User: A tyrosine lies among arginines at one site on a bacterial SH3 domain-containing protein, facing an antibody Fv.

The target sequence is: MSRYALLGLGVAASVLVAQAMPATAQRTGRCIVSDPTGTRLNVRNAPQGDVIGRLRNGTEVRIIDTARDHKGQPWAYVGYWRGGRIGWVFREFISCY

The starting Fv is: VH: QVQLVQSGAEVKKPGSSVKVSCKASGGTIRRDPVSWVRQAPGQGLEWMGWIIAIGDFDNYAQKFQGRVIITADESSNTAYMELNSLKSEDTAVYYCAKTRPPITTDPDYTLDFNMEIWGQGTMVTVSS VL: DIVLTQTPLSLPVSLGDQASISCRSSQSLLDPFGTTDLHWYLQKPGQSPKLLIYKVSNRASGVPDRFSGSGSGTDFTLKISRVEAEDLGVYFCSQSLNFRPGTFGAGTKLELK

Co-folded model of the target and the binder:
């Protein structure tokens, strides 16, 4: 695993592959933070765990994993839609398309 | 090359507030955490909190909860730390710091909270 | 909060000595993705801290190979194989587990005898 500067060789090949897989995948994986209370969505280190940060409504995220807490309520481990991992959020406060 | 330049030294009265700026150049603050760390004279380092501008994703150390507000302005590429209800024990050098941005096509990259790039520090003196 | 305990707090050395600094965490620093977010910084007098080692054992850019980090779980060590004058200063360990605003150890002052 390493960081790259994409200087034309690999990037050009990646762009061509992206032409082959454009539209259908993004509809099933793209989610939006939508806390119905209008406040920022708590992000936690585990389902029902400690708050480790807050995200504003409208933030684009993706679901990486899911779990249920001890009351059976659903949680999602999310990352930024085009970025790194964030943490656990209450599943009902994100809307996926 | 990424650089962080902070606002100048300030002298404040107890009970007032201070807002320190941290302007980045040679790179963006959009996707990486910007942390704030302080150091009282002769003392160690104390992490106050961080922000990632995307989503205004922030967190604060428990000691500062309720007194500190950390914000980011993507358009000016500047982070801010505001500390309210100042006391004499808040006299310290305040640093902003961030990780070096990764260059990667991996959409699952891990956010790094190590602090490779540091501002020059801002002395805040709280005295009556 | 996670407490990091550094020992010793003061480490007198002669130039050319080996030096070893310990950092012990009150809880494991292994994250769910198999990484350990334990870092080492050096602060020279009048300067901002500088990152030396990140994630236990990785040297930051420009850090000489006489610096090495090791450890796992709760116990971590920074070693300097041959101390040079430019290495003098205060060394801090730091953790950033679970994206919480991290904590620092109290520091270890590396100074001449």
């Amino acid at each position: 695993m390493s960081r790259y500067a994409l200087l034309g060789l690999g990037v050009a090949a990646s762009v061509l592959v992206a032409q082959a897989m454009p539209a259908t995948a993004q509809r099933t994986g793209r989610c939006i933070v939508s806390d119905p209370t209008g406040t920022r969505l708590n992000v936690r280190n585990a389902p029902q765990g400690d708050v480790i940060g807050r995200l504003r409504n409208g933030t684009e995220v993706r679901i990486i994993d899911t779990a249920r807490d001890h009351k059976g309520q659903p949680w999602a481990y999310v990352g930024y839609w085009r970025g790194g991992r964030i943490g656990w959020v209450f599943r009902e406060f994100i809307s996926c398309y | 090359q990424v650089q962080l330049v902070q606002s100048g030294a300030e002298v404040k009265k107890p009970g007032s507030s201070v807002k320190v700026s941290c302007k980045a150049s040679g790179g963006t603050i959009r996707r990486d955490p910007v942390s704030w760390v302080r150091q009282a004279p002769g003392q160690g380092l104390e992490w106050m909190g961080w922000i990632i501008a995307i989503g205004d994703f922030d967190n604060y150390a428990q000691k500062f909860q309720g007194r500190v507000i950390i914000t980011a302005d993507e358009s000016s590429n500047t982070a801010y730390m505001e500390l309210n209800s100042l006391k004499s024990e808040d006299t310290a050098v305040y640093y902003c710091a961030k990780t070096r941005p990764p260059i990667t096509t991996d959409p699952d990259y891990t956010l790094d909270f190590n602090m490779e790039i540091w501002g020059q520090g801002t002395m805040v003196t709280v005295s009556s | 909060d996670i407490v990091l305990t550094q020992t010793p707090l003061s480490l007198p050395v002669s130039l050319g000595d080996q030096a070893s600094i310990s950092c012990r965490s009150s809880q494991s620093l292994l994250d769910p993705f198999g990484t350990t977010d334990l870092h080492w910084y050096l602060q020279k007098p009048g300067q901002s801290p500088k990152l030396l080692i990140y994630k236990v054992s990785n040297r930051a850019s420009g850090v000489p190979d006489r610096f090495s980090g090791s450890g796992s779980g709760t116990d971590f060590t920074l070693k300097i194989s041959r101390v040079e004058a430019e290495d003098l200063g205060v060394y801090f360990c730091s953790q950033s587990l679970n994206f919480r605003p991290g904590t620092f150890g109290a520091g270890t002052k590396l100074e001449l005898k």

How do they meet?

Advisor: The heavy chain's CDR-H2 runs along the target's I52 to R56 and touches that tyrosine, Y80. CDR-H3 reaches R62 and G83 to R85, while the light chain meets D50, I52, Y77 and I86.

Numbering is sequential along each chain. Antibody residues are marked heavy or light, and all others are the target's. Every structure and binding effect here is predicted by computer, not measured at the bench. Each mutant is compared with the reference, the best design so far.

User: What do heavy I54→L and heavy D58→Y do?

Advisor: This mutant outperforms the start in silico and becomes the reference. Heavy L54 keeps the packing and backbone hydrogen bond to Y80. Heavy Y58 gives up a salt bridge with R40 to lie against R40 and R54, retaining the backbone bond to R54. Aromatic rings pair well with arginine, which may explain the gain, though neither mutation is tested alone.

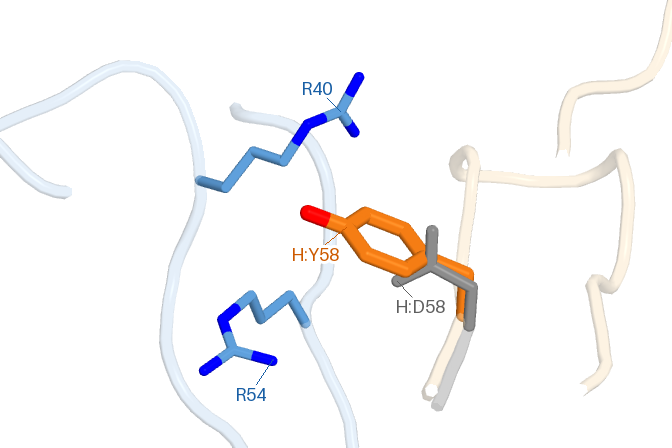
Heavy D58→Y beside R40 and R54, with the old side chain gray, the new one orange and target residues blue. These views use one predicted model apiece and draw its polar contacts as dashes; the text follows the consensus of the predictions, so the two can differ.

User: And heavy R31→Y with heavy L54→F?

Advisor: It underperforms by a wide margin in silico, with no reliable placement on the target. In the reference, heavy R31 in CDR-H1 bonds to the backbone of R82, and heavy L54 rests on Y80. Tyrosine may be unable to replace that bond, or phenylalanine may be too bulky.

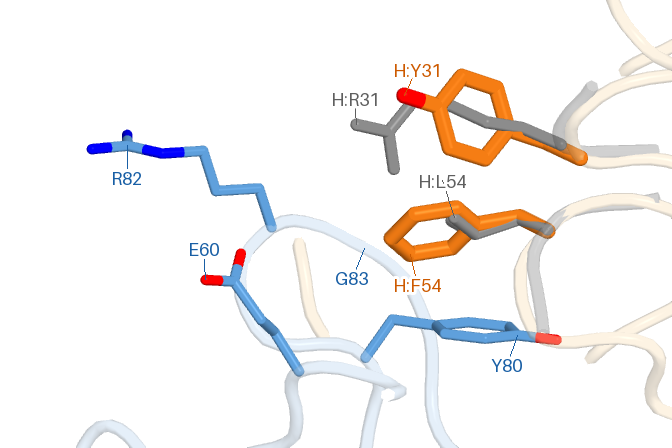
Heavy L54→F and heavy R31→Y with E60, Y80, R82 and G83.

User: How about heavy W50→L, heavy N59→K and light F99→L?

Advisor: The mutant underperforms badly in silico, and its position is uncertain. Heavy W50 only grazes I52, but heavy N59 bonds to that residue's backbone and packs against it and G53. Light F99, in CDR-L3, covers I52, R85 and I86. Shrinking two aromatics and adding positive charge near an arginine-rich surface could each hurt.

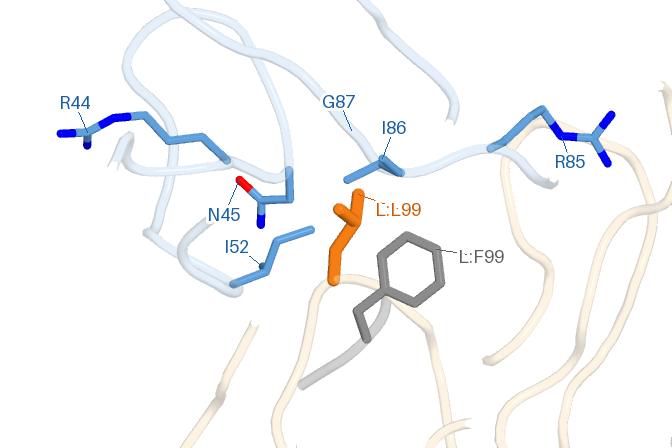
Light F99→L laid onto the reference pose, near N45, I52, R85 and I86.

User: What happens with heavy L54→T and heavy G55→W?

Advisor: Together they underperform severely in silico, leaving no trustworthy arrangement. Threonine offers Y80 less hydrophobic surface than leucine does. Heavy G55 bonds backbone to backbone with R56, an approach that may leave no room for tryptophan.

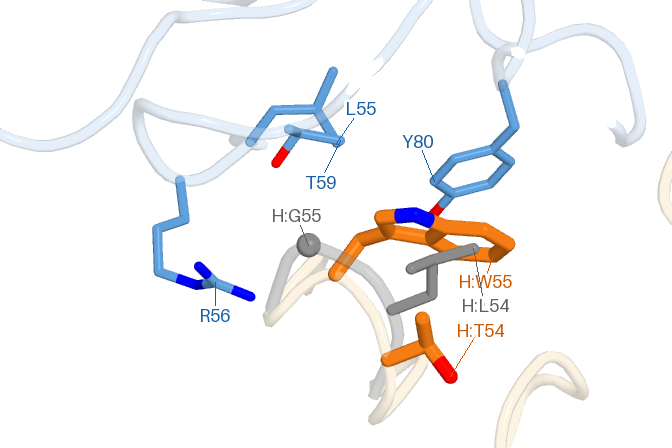
Heavy G55→W and heavy L54→T laid onto the reference pose, with L55, R56, T59 and Y80.

User: Take heavy G55→Y, heavy F57→M and light F99→I.

Advisor: In silico, this mutant greatly underperforms and finds no dependable fit. Besides replacing the glycine, it removes the ring of light F99 and that of heavy F57, which nestles among V43, G53, R54, L55 and I86. Flexible methionine may fill that patch less well, but the effects cannot be separated.

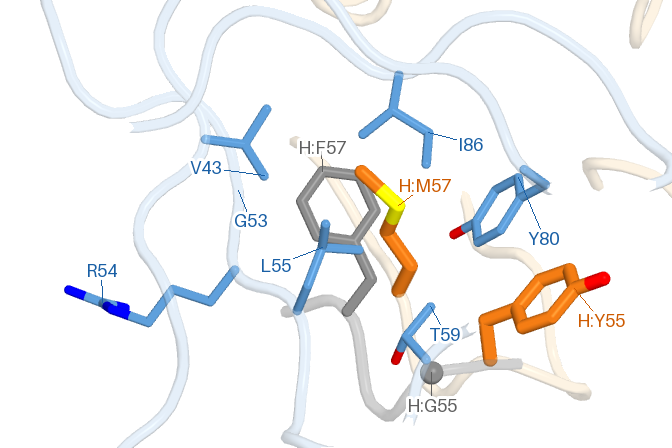
Heavy F57→M and heavy G55→Y with V43, G53, R54, L55, Y80 and I86.

User: What about heavy L54→I and heavy F57→G?

Advisor: The pair underperforms drastically in silico, with no clear binding geometry. Heavy I54 sits comfortably on Y80 in the starting design, so suspicion falls on heavy G57, which has no side chain to cover V43, L55 and I86.

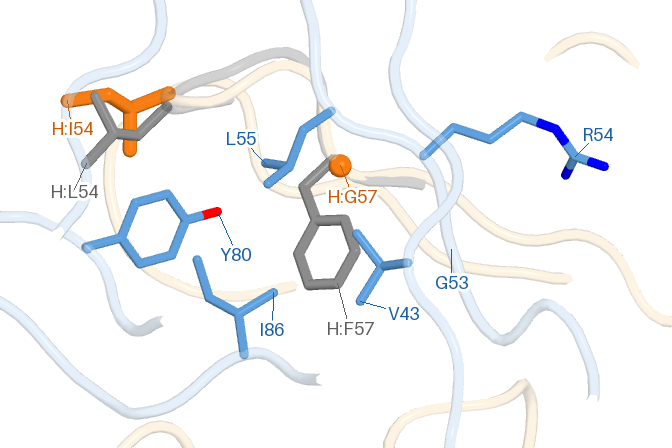
Heavy F57→G and heavy L54→I laid onto the reference pose, with V43, L55, Y80 and I86.

User: And heavy R31→K with heavy G55→A?

Advisor: Conservative as they are, they underperform steeply in silico, and the docking becomes unreliable. Lysine keeps the charge but may miss the bond to R82. Alanine adds only a methyl group, yet glycine can adopt backbone angles that other residues resist, and the loop may need those to reach R56.

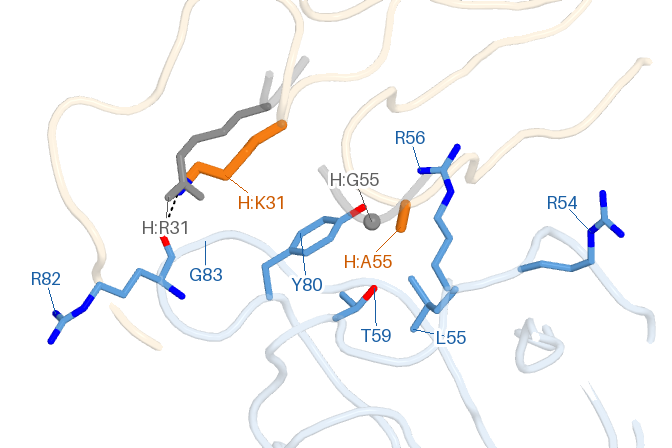
Heavy G55→A and heavy R31→K with R56, T59, Y80 and R82.

User: How do heavy G55→Q, heavy T110→W and light F99→V fare?

Advisor: They underperform by far in silico, with no credible complex. The mutant replaces the CDR-H3 threonine that hydrogen-bonds to R85 and shrinks the light chain's cover over I52 and I86. Large or small, the replacements for heavy G55 all accompany a steep loss, though always alongside other mutations.

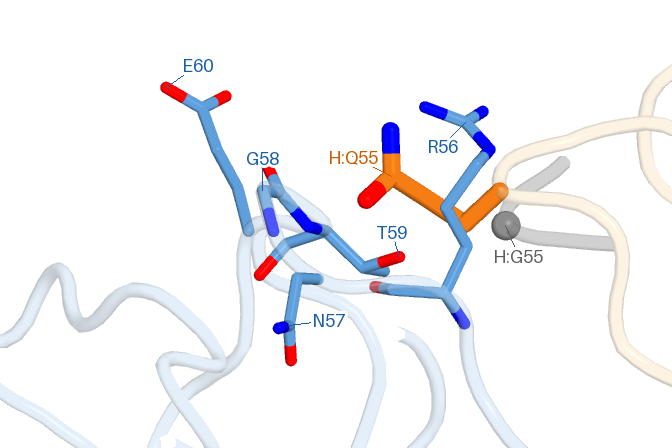
Heavy G55→Q laid onto the reference pose, near R56, N57, G58 and T59.

User: What comes of heavy I52→L, light N98→W and light F99→E?

Advisor: The mutant underperforms in silico, so the reference stays. Heavy position 52 only brushes Y80 either way. Light W98 gains packing on I52, but light E99 loses the phenylalanine's hold on I52, R85 and I86, plausibly because a carboxylate suits that largely hydrophobic spot poorly. The antibody shifts, taking light F33 off Y77 and breaking light R100's salt bridge with D50.

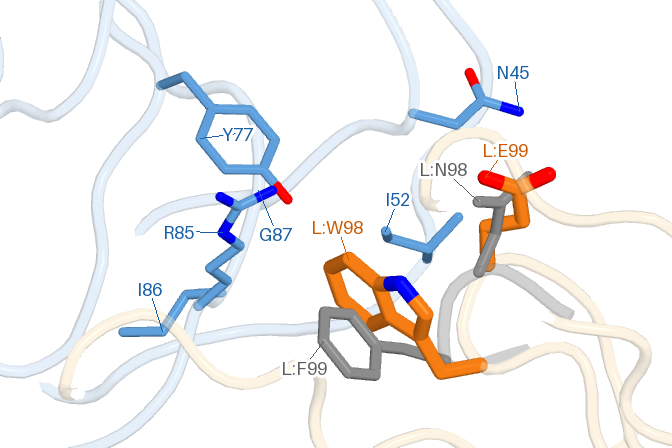
Light F99→E and light N98→W with N45, I52, Y77, R85 and I86.

User: And heavy P107→F with heavy E116→D, both in CDR-H3?

Advisor: This combination outperforms the reference in silico and replaces it. Heavy F107 loses the proline's backbone bond to R62 and only skims G83, while heavy position 116 has no lasting target contact before or after. Any benefit appears indirect: heavy D108 gains a salt bridge with R85 and light N98 settles against N45, although heavy T110 loses its bond to R85.

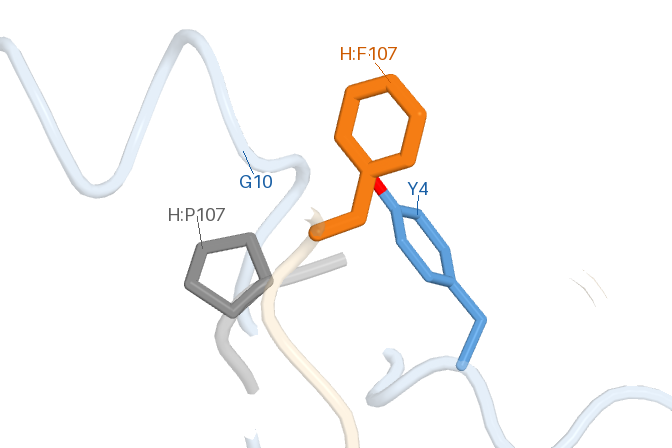
Heavy P107→F with Y4 and G10, the old binder laid onto the new pose.

User: What do heavy D56→L and heavy Y58→E give?

Advisor: They underperform in silico and are dropped. Heavy L56 keeps the backbone bond to R40 and contact with R56, but loses the aspartate's salt bridge and packing with R40. Heavy E58 forms its own bridge to R40, yet no longer packs against R54. Heavy I52 gains contact with Y80, while heavy N59 loses a hydrogen bond to R54. Relocating the acid seemingly fails to make up for the ring.

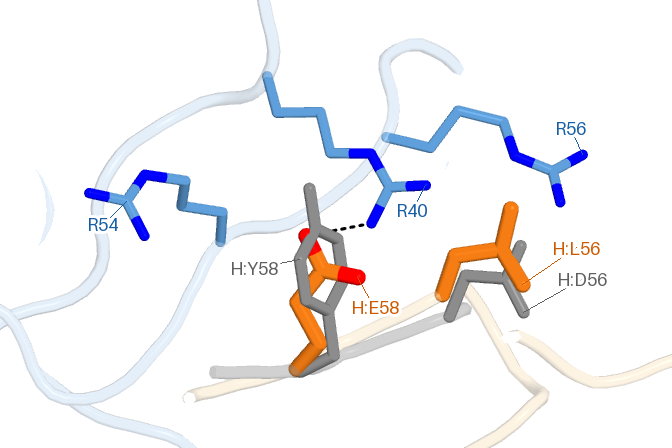
Heavy D56→L and heavy Y58→E with R40, R54 and R56.

User: How about heavy D32→W and heavy Y109→L?

Advisor: In silico, the mutant underperforms the reference. Neither residue at heavy position 32 engages the target steadily. Heavy L109 keeps the backbone bond to R85 but loses the tyrosine's packing on G83 and G84, where exposed backbone probably favors a flat ring. Light F33 picks up R85, but heavy N59 loses contacts with G53 and R54, and light N98 leaves N45.

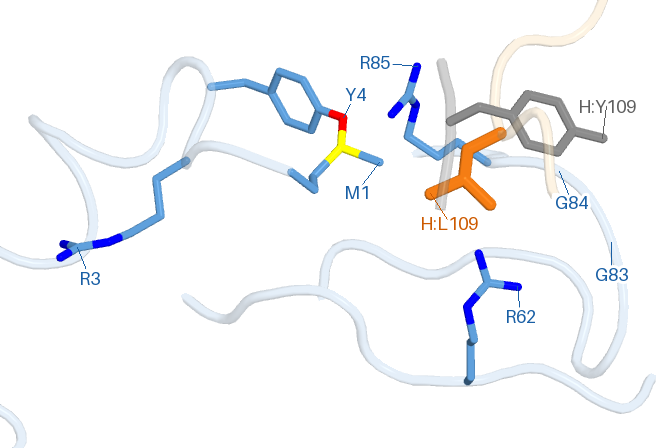
Heavy Y109→L with R62, G83, G84 and R85.

User: What about heavy Y58→D and heavy F107→P?

Advisor: Restoring these starting residues underperforms in silico, so the reference stands. Heavy D58 regains the bridge to R40 but loses the packing and backbone bond with R54, and heavy D56 loses its own bridge to R40. Heavy P107 recovers the bond to R62, while R85 trades its bridge with heavy D108 for hydrogen bonds. This supports the aromatic substitutions jointly, without singling out either.

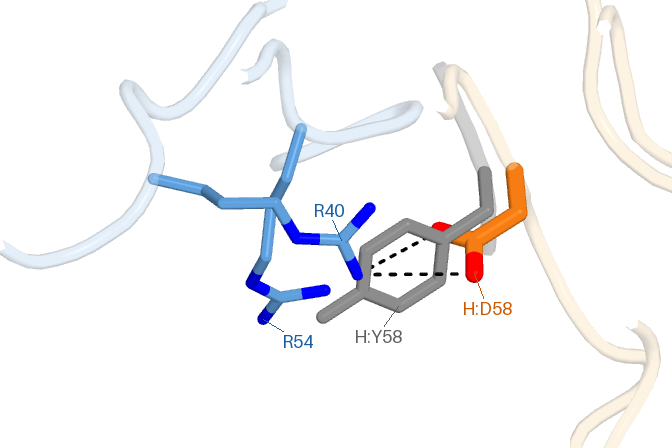
Heavy Y58→D beside R40 and R54.

User: And heavy P102→T, heavy I103→P and light N98→M?

Advisor: The mutant outperforms in silico and is the new reference. Neither new CDR-H3 residue holds a steady contact, and light M98 rests on N45 as the asparagine does. Elsewhere, heavy F107 gains a backbone bond with G83 and heavy D108 packs against R62. Moving the proline may reshape the loop, though that is an inference.

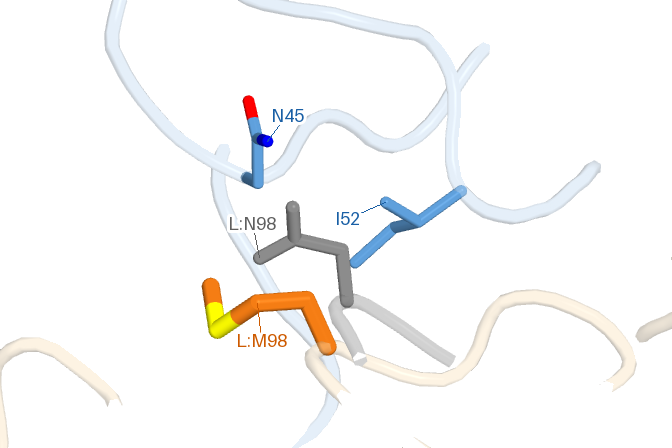
Light N98→M with N45 and I52.

User: What follows from heavy F57→Y and heavy F107→I?

Advisor: These outperform the reference in silico, and both are kept. Heavy Y57 occupies the same patch around V43, L55 and I86. Heavy I107 preserves the phenylalanine's packing on R82 and backbone bond with G83, so a ring appears unnecessary there. The unchanged contacts leave the gain unexplained.

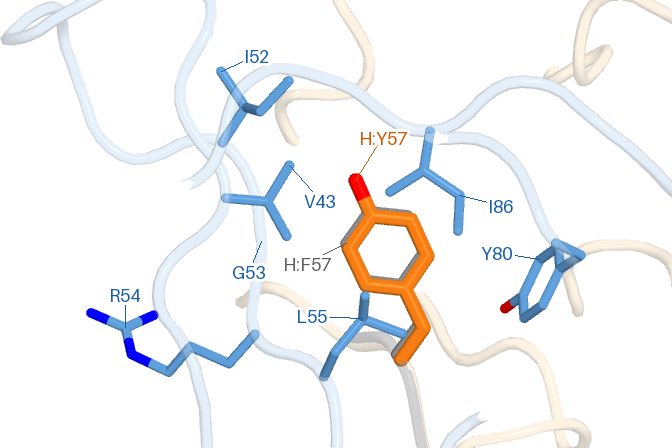
Heavy F57→Y among V43, G53, R54, L55 and I86.

User: How do heavy D108→Q, heavy Y109→S and light F33→L do?

Advisor: They underperform sharply in silico, and no convincing pose emerges. Neutral glutamine cannot make heavy D108's salt bridges with R62 and R85. Serine lacks the ring that covers G83 and G84, and leucine replaces the CDR-L1 ring resting on Y77. Any of these losses could contribute.

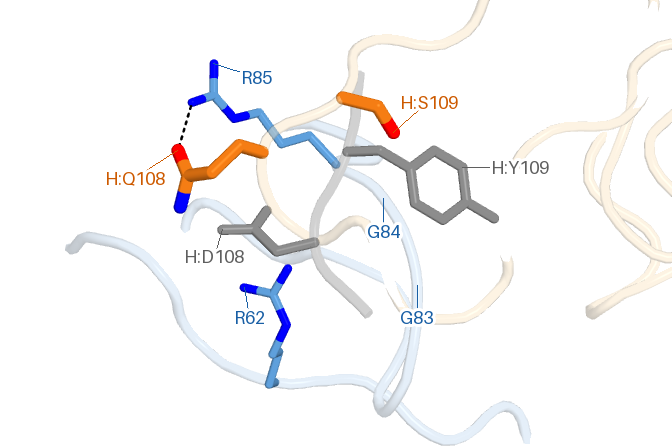
Heavy Y109→S and heavy D108→Q with R62, G83, G84 and R85.

User: Which design comes out best overall?

Advisor: The one carrying heavy I54→L, F57→Y, D58→Y, P102→T, I103→P, P107→I and E116→D, plus light N98→M. It far outperforms the start in silico, and its interface is predicted with confidence.

Its sequence is: VH: QVQLVQSGAEVKKPGSSVKVSCKASGGTIRRDPVSWVRQAPGQGLEWMGWIIALGDYYNYAQKFQGRVIITADESSNTAYMELNSLKSEDTAVYYCAKTRPTPTTDIDYTLDFNMDIWGQGTMVTVSS VL: DIVLTQTPLSLPVSLGDQASISCRSSQSLLDPFGTTDLHWYLQKPGQSPKLLIYKVSNRASGVPDRFSGSGSGTDFTLKISRVEAEDLGVYFCSQSLMFRPGTFGAGTKLELK

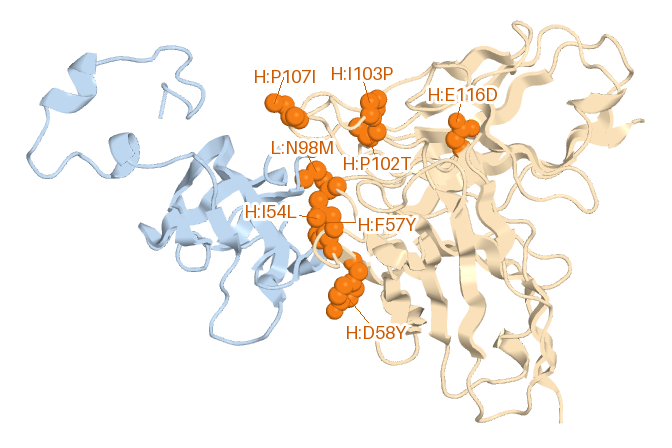
The whole final complex, with the target pale blue, the binder pale orange and side chains that differ from the start as orange spheres.

User: What does this target want from a binder?

Advisor: The predictions favor a CDR-H2 that bonds along the backbone of I52, R54 and R56. That means glycine at heavy 55, an aromatic ring at heavy 57 against V43, L55 and I86, and tyrosine at heavy 58 against R40 and R54. Leucine or isoleucine at heavy 54 covers Y80, with asparagine at heavy 59 beside I52.

They also favor well-placed charges: aspartate at heavy 56 for R40 and R56, aspartate at heavy 108 for R62 and R85, and arginine at light 100 for D50. Heavy R31 and a hydrophobic side chain at heavy 107 meet R82, while heavy Y109, light F33 and light F99 lay rings on G83 and G84, Y77 and I52, respectively.

Since the mutations come in groups, individual preferences remain inferences. On that footing, avoid any side chain at heavy 55, removing the rings at heavy 57, heavy 109 or light 99, neutralizing the interface aspartates, and swapping heavy Y58 for an acid merely because the target is rich in arginine.